The target is a UspA domain-containing protein from an unclassified Micavibrio.

Target sequence: MDEIERAEEKLMIKDGGVYLLVVDQSSEFKNALRTAAAYASSHNAHVALLEVIEEPGFQQWGAVEAQMIQEARKKSEEHLWDAAQLLYDIGCPYPSFYIEAGNSQEALLRVLDDDHDVRALVLAASPSSNPLISYFSGKGLSNLKVPLFIIPE

Starting nanobody, numbered sequentially along the chain: QVQLVESGGGLVQAGGSLRLSCAASGFISSVWRMEWYRQAPGKEREGLADIFIRGHGTRYADSVKGRFTISRDNAKNTVYLQMNSLKPEDTAVYYCNVDGFAIGGRNANYWGQGTQVTVSA

Predicted structure:
């Protein structure tokens, strides 16, 4: 087995599963990413990144709505690309990606229901309240079926 | 969808060189990484090299490091594999693979049809 294939197998498919990190624009995200990658590596797992793109609420204004959708998708792809580059630069496994549209809470729950390899959920703590943190600290606690790591700056 | 077309394979004597190309089309903006793999008859597919399309960085398998070089031409949406000092063991079908973003699930992988490389003793 050559090194690329073995490295990718070790990095992408590991018996320790997946650490799912929700991408956001907070200053805490880069530290959360590094921390998630370190934890995943110590448990023979890898990182998956979830980016949720906001669905437009305006269904009727074609050209403006289309431009807003295109800009949101471009921004989401840039975030994921930047994260992959950061992990590459520090020698970590390639992440896998989820791009979902719509509500962040519903998208996250859908991914957790669909991906049985997820062993942990990772969220960056922001200076302002993170709705997902509030959700899983309160009424959403019964829907949390894996450990939740909240990573401060 | 992303479509991939490999080219540049052929018959070459041991010690020779070939340059493979992998041209991508379709949703090009969604592609962030391209990879080269090969599969010899009766063997498992093995990864050889990868390159970031939207950044920097290359990785190589030890079996080809120093002999093969991956490079890109983003204007042509094409990635190359320069293969030098070829050995009969390098005989295989060579495939490119890309990682692209897809909405509603995990990132997508797209494979080309492959190009045959035969290295004669």
């Amino acid at each position: 087995m050559d090194e690329i294939e073995r490295a990718e197998e070790k990095l992408m498919i590991k018996d320790g599963g997946v650490y799912l990190l929700v991408v956001d624009q907070s200053s805490e995200f880069k530290n959360a990413l590094r921390t998630a990658a370190a934890y995943a590596s110590s448990h023979n797992a890898h990182v998956a990144l979830l980016e949720v793109i906001e669905e437009p609420g305006f269904q009727q204004w074609g050209a403006v709505e289309a431009q807003m959708i295109q800009e949101a998708r471009k921004k989401s792809e840039e975030h994921l690309w930047d994260a992959a580059q950061l992990l590459y630069d520090i020698g970590c496994p390639y992440p896998s990606f989820y791009i979902e549209a719509g509500n962040s809470q519903e998208a996250l729950l859908r991914v957790l229901d669909d991906d049985h390899d997820v062993r942990a959920l990772v969220l960056a703590a922001s200076p302002s309240s993170n709705p997902l943190i509030s959700y899983f600290s309160g009424k959403g606690l019964s829907n949390l079926k894996v450990p939740l790591f909240i990573i401060p700056e | 969808q992303v479509q991939l077309v490999e080219s540049g394979g052929g018959l070459v004597q041991a010690g020779g060189s070939l340059r493979l190309s992998c041209a991508a089309s379709g949703f090009i903006s969604s592609v962030w990484r391209m990879e080269w793999y090969r599969q010899a008859p009766g063997k498992e597919r093995e990864g050889l090299a990868d390159i970031f399309i939207r950044g920097h960085g290359t990785r190589y398998a030890d079996s080809v490091k120093g002999r093969f070089t991956i490079s890109r031409d983003n204007a042509k949406n094409t990635v190359y594999l320069q293969m030098n000092s070829l050995k009969p063991e390098d005989t295989a079908v060579y495939y490119c693979n890309v990682d692209g973003f897809a909405i509603g699930g995990r990132n997508a992988n797209y494979w080309g049809q492959g190009t045959q490389v035969t290295v004669s003793a």

All structures and outcomes described here were computed, and none was measured experimentally.

The first design combined F101I and N109H and was a poorer predicted binder than the start. In the binder's CDR3, Phe101 had lain against the target's Glu77, Leu80, Phe97 and Ile99, while Asn109 had no steady contact. The variant could not be placed reliably, so neither mutation could be singled out.

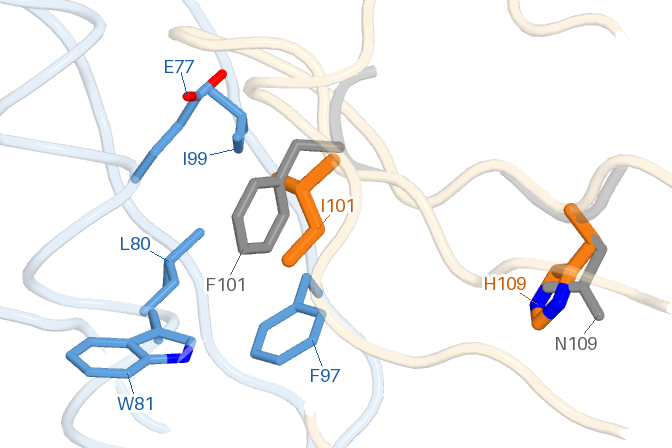
F101I and N109H overlaid on the earlier pose near target Glu77, Leu80 and Phe97, with old side chains gray, new ones orange and target residues blue. These views use one predicted model apiece and draw its polar contacts as dashes; the text goes by what most predictions agree on, which may be fewer bonds.

L48W with N107P was also a predicted loss, and its binding mode was uncertain. Framework Leu48 had made no lasting contact, but Asn107 had paired backbone to backbone with Phe97 on a target strand. Proline has no amide hydrogen to donate and may have disrupted that pairing.

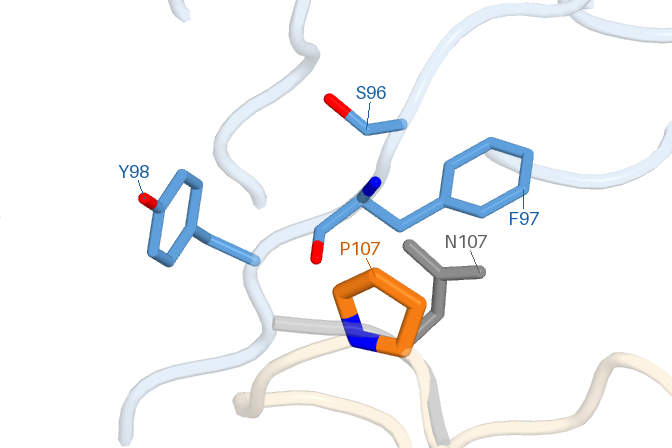
N107P overlaid on the earlier pose beside target Ser96, Phe97 and Tyr98.

F101L and I103P together were predicted to impair binding. They replaced Phe101 and the neighboring Ile103, which had rested against the target's Arg73 and Ile99. No dependable complex emerged, though proline could have constrained CDR3 unfavorably.

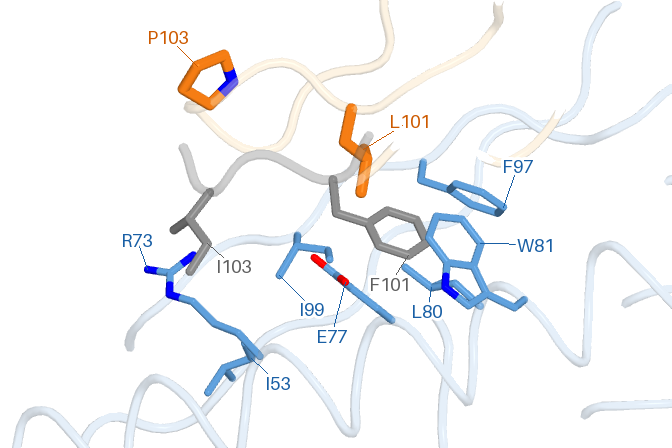
F101L and I103P near target Arg73, Glu77, Phe97 and Ile99.

The design carrying G47N and G55K was far inferior by the score and had no well-defined pose. Framework Gly47 had lacked steady contacts, and Gly55 in CDR2 had only grazed the target's Gln85, so the contacts explained little. Glycine allows backbone angles that other residues resist, which may have mattered at either site.

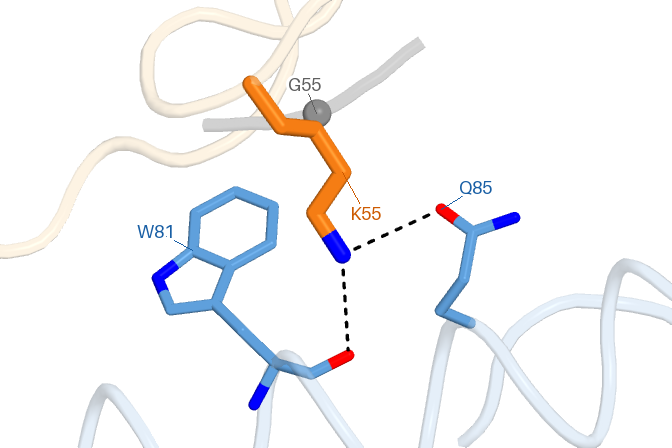
G55K near target Trp81 and Gln85.

G105Y with R106V brought a large predicted loss. The backbone of Gly105 had hydrogen-bonded to the target's Glu100, while Arg106 had lain along Tyr98, hydrogen-bonded to it and formed a salt bridge with Asp115. The new arrangement was unresolved, but valine plausibly lacked the reach for these partners, and tyrosine may have crowded the loop.

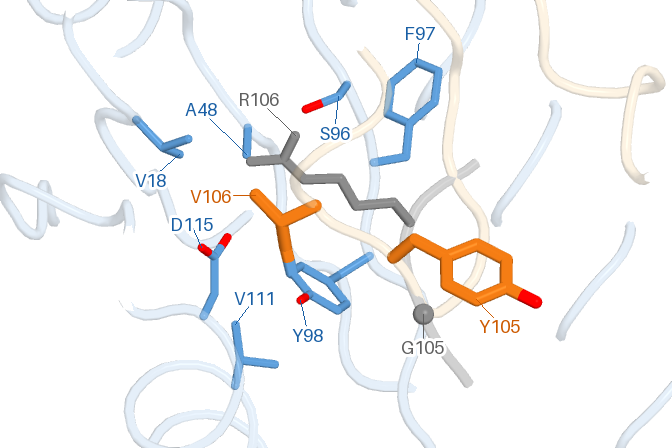
G105Y and R106V near target Phe97, Tyr98 and Asp115.

G104S and R106S were predicted to be strongly deleterious, again without a trustworthy pose. Gly104 had shared a backbone hydrogen bond with the target's Ile99. Shortening Arg106 was common to this design and the previous one, suggesting that a long side chain mattered there, although neither isolated it.

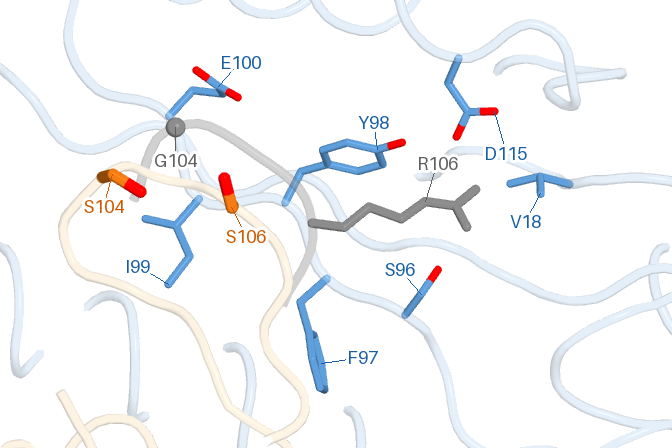
G104S and R106S overlaid on the earlier pose near target Tyr98, Ile99 and Asp115.

Next came F52L with G104T, a predicted gain that replaced the start as the incumbent. In CDR2, Leu52 kept phenylalanine's contacts with the target's Tyr88 and Tyr94 but gave up Ala84 and Gln85. Thr104 only brushed Arg73 and Ile99, without glycine's backbone bond. The binder shifted: its Asp50 now met Tyr88 and hydrogen-bonded to it, and the Ala102 backbone bonded to Arg73, while Ile103 lost its packing and Arg106 its hydrogen bond to Tyr98. The new seating may have outweighed those losses, but either mutation could have caused it.

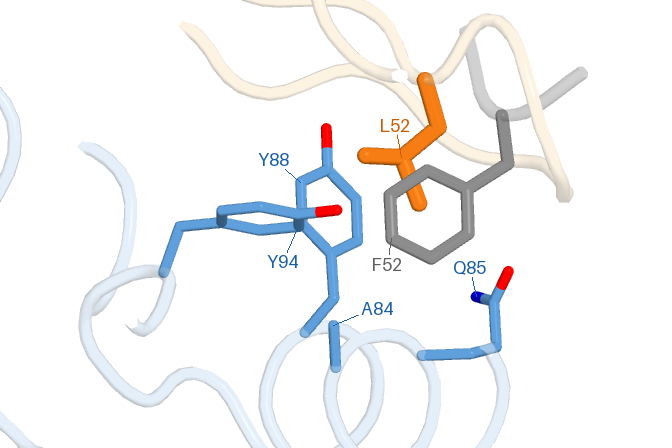
F52L among target Ala84, Gln85, Tyr88 and Tyr94.

Adding L52I and R54H gave a poorer predicted binder than the incumbent. Ile52 retained the target's Tyr88 but lost Tyr94, perhaps because it branches closer to the backbone than leucine. His54 lay against Trp81, as arginine had. A new salt bridge from the binder's Arg106 to Asp117 apparently did not compensate.

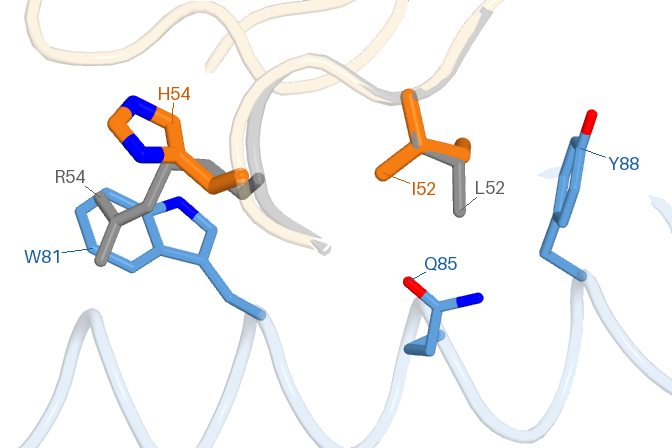
L52I and R54H near target Trp81, Gln85 and Tyr88, with the old binder overlaid on the new pose.

F101I with I103E was predicted to improve binding, and both were carried forward. The smaller Ile101 stayed on the target's strand residues Phe97 and Ile99 while releasing helical Glu77, Leu80 and Trp81. Glu103 preserved the backbone hydrogen bond to Arg73, whose positive charge might suit an acidic neighbor, though no salt bridge appeared. As the pose moved, the binder's Trp32 reached Pro95, and Arg106 exchanged Asp115 for Glu100. F101I had featured in an earlier loss, so its effect seemed to depend on the accompanying residues.

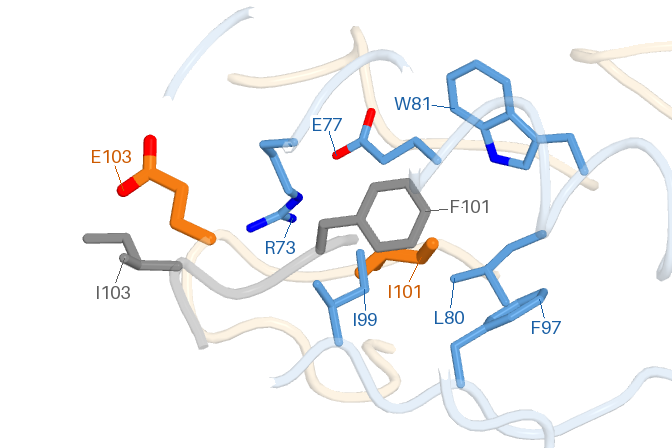
F101I and I103E near target Arg73, Trp81, Phe97 and Ile99.

R54Q and G55P were predicted to impair binding severely, and the binder's position became uncertain. Arg54 had rested on the target's Trp81, an aromatic surface well suited to a flat, cationic group. Glutamine removed that charge, while proline at Gly55, beside Gln85, may have distorted CDR2.

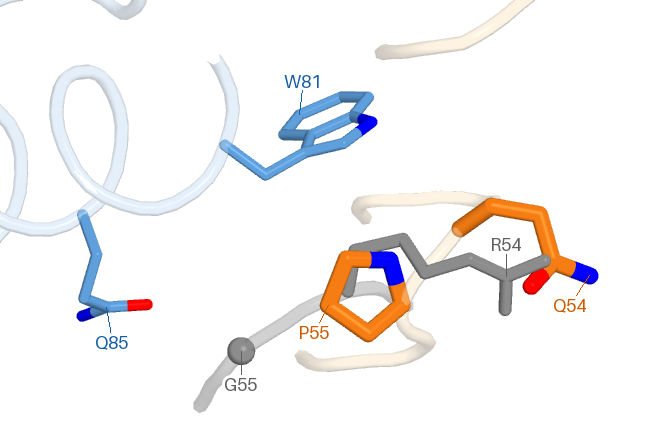
R54Q and G55P near target Trp81 and Gln85.

D99G with R106Y was predicted to be roughly neutral, and the incumbent stayed. Gly99 lost aspartate's contact with the target's Tyr94, which the binder's Glu35 now touched in a shifted pose, and Trp32 left Pro95. Tyr106 gave up salt bridges with Glu100 and Asp114, but lay against Tyr98 and Glu100 and hydrogen-bonded to the latter. Reach and polar contact may therefore have counted for more than charge there.

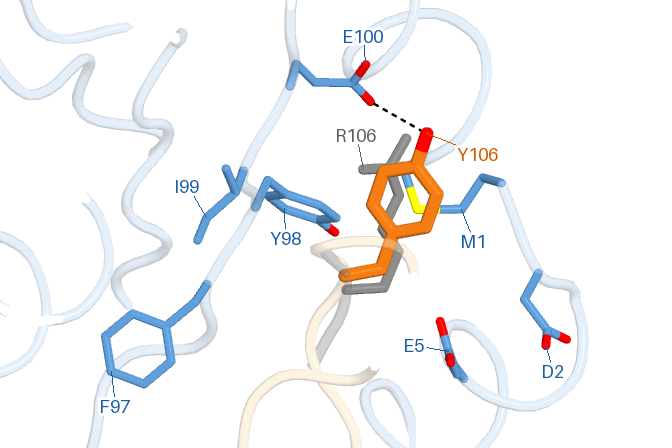
R106Y beside target Tyr98, Ile99 and Glu100.

The pair S29N and N109H proved superior by the score and joined the incumbent. Neither position touched the target steadily before or after, so any effect was presumably indirect. The binder resettled, with Trp32 in CDR1 trading Ala84, Tyr94 and Pro95 for Glu77 and Leu80, and Leu52 gaining contact with Tyr94. N109H, too, had earlier been part of a predicted loss on a different background.

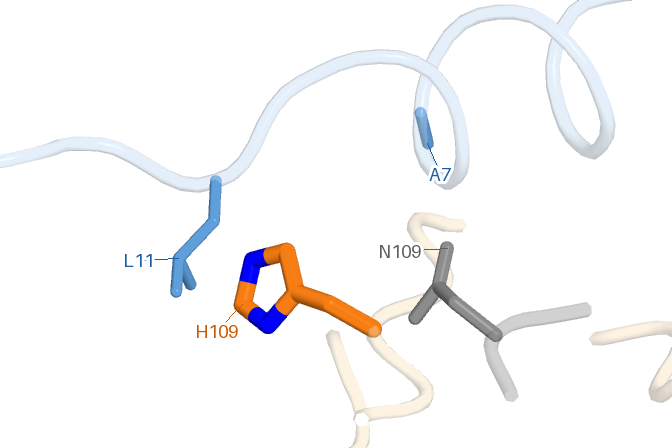
N109H with target Ala7 and Leu11.

L52Y with R54Y produced a much poorer predicted binder, with no credible placement. Leu52 had fitted against the target's Tyr88 and Tyr94, and Arg54 against Trp81. Phenylalanine had been accommodated at position 52 in the start, so ring size alone was a doubtful explanation. The added hydroxyl, the shifted pose or the loss of arginine could each have contributed.

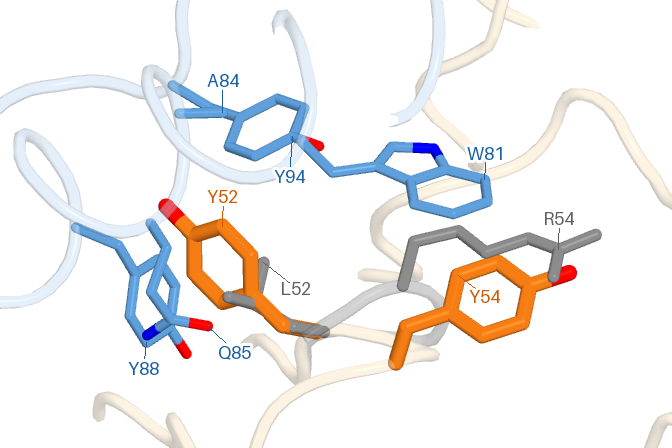
L52Y and R54Y overlaid on the earlier pose near target Trp81, Tyr88 and Tyr94.

For D50E and H109G, the result was a large predicted loss. Glu50 still touched and hydrogen-bonded to the target's Tyr88, but lacked the backbone-mediated bond seen with aspartate. Position 109 remained out of steady contact. In the altered pose, the binder's Gly57 lost its bond to Tyr88, though Arg59 gained one, and Trp32 moved from Glu77 and Leu80 back to Tyr94. The longer acid may have displaced CDR2, or glycine may have loosened CDR3.

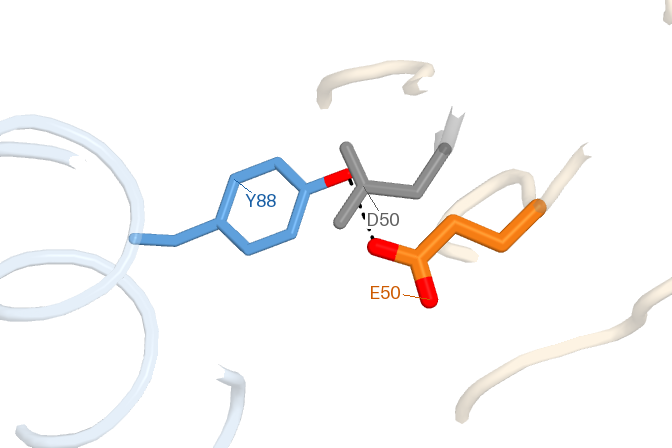
D50E beside target Tyr88.

D50L with G105S was far inferior by the score and could not be positioned with any certainty. Leucine could not supply Asp50's side-chain hydrogen bond to the target's Tyr88. Gly105 had paired backbone to backbone with Ile99, and even a small side chain might have disturbed that approach.

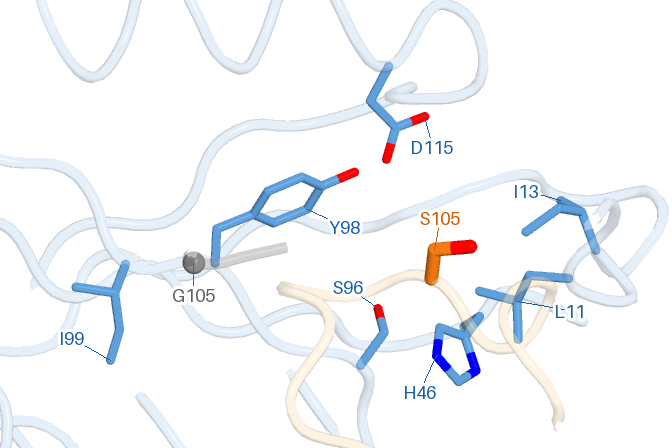
G105S overlaid on the earlier pose near target Ser96, Tyr98 and Ile99.

The best design overall carried S29N, F52L, F101I, I103E, G104T and N109H. It was a far better predicted binder than the start, with a confidently modelled interface.

Final sequence: QVQLVESGGGLVQAGGSLRLSCAASGFINSVWRMEWYRQAPGKEREGLADILIRGHGTRYADSVKGRFTISRDNAKNTVYLQMNSLKPEDTAVYYCNVDGIAETGRNAHYWGQGTQVTVSA

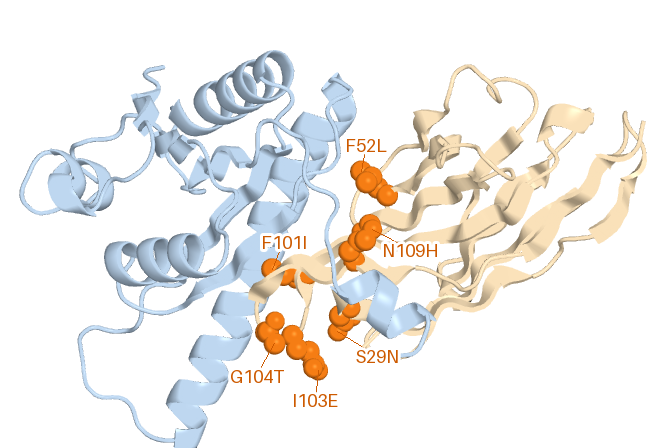
The whole final complex, with the target pale blue, the binder pale orange and side chains that differ from the start as orange spheres.

Taken together, the predictions favored a binder that gripped the target's helical face and the adjacent strand. Around the target's Tyr88 and Tyr94, they favored a short hydrogen-bonding acid at binder position 50 and leucine at 52, supported by hydrogen bonds from residues 56 to 59 to Gln85, Tyr88 and Cys92. The target's Trp81 was flanked by the binder's Arg54 and large, aromatic Trp32, which also covered Glu77, Leu80 and Phe97.

Along the strand, the predictions favored a hydrophobic residue at 101 against the target's Phe97 and Ile99, with backbone pairing through the binder's Gly105 and Asn107. Position 106 suited a long, hydrogen-bonding side chain, arginine or tyrosine, reaching Tyr98 and Glu100, while the backbone at 102 and 103 held Arg73.

The predictions disfavored designs that put proline in these loops, shortened residue 106, or replaced Asp50, Arg54, Gly55 or Gly105. Because mutations always came in pairs, each of these preferences remained an inference.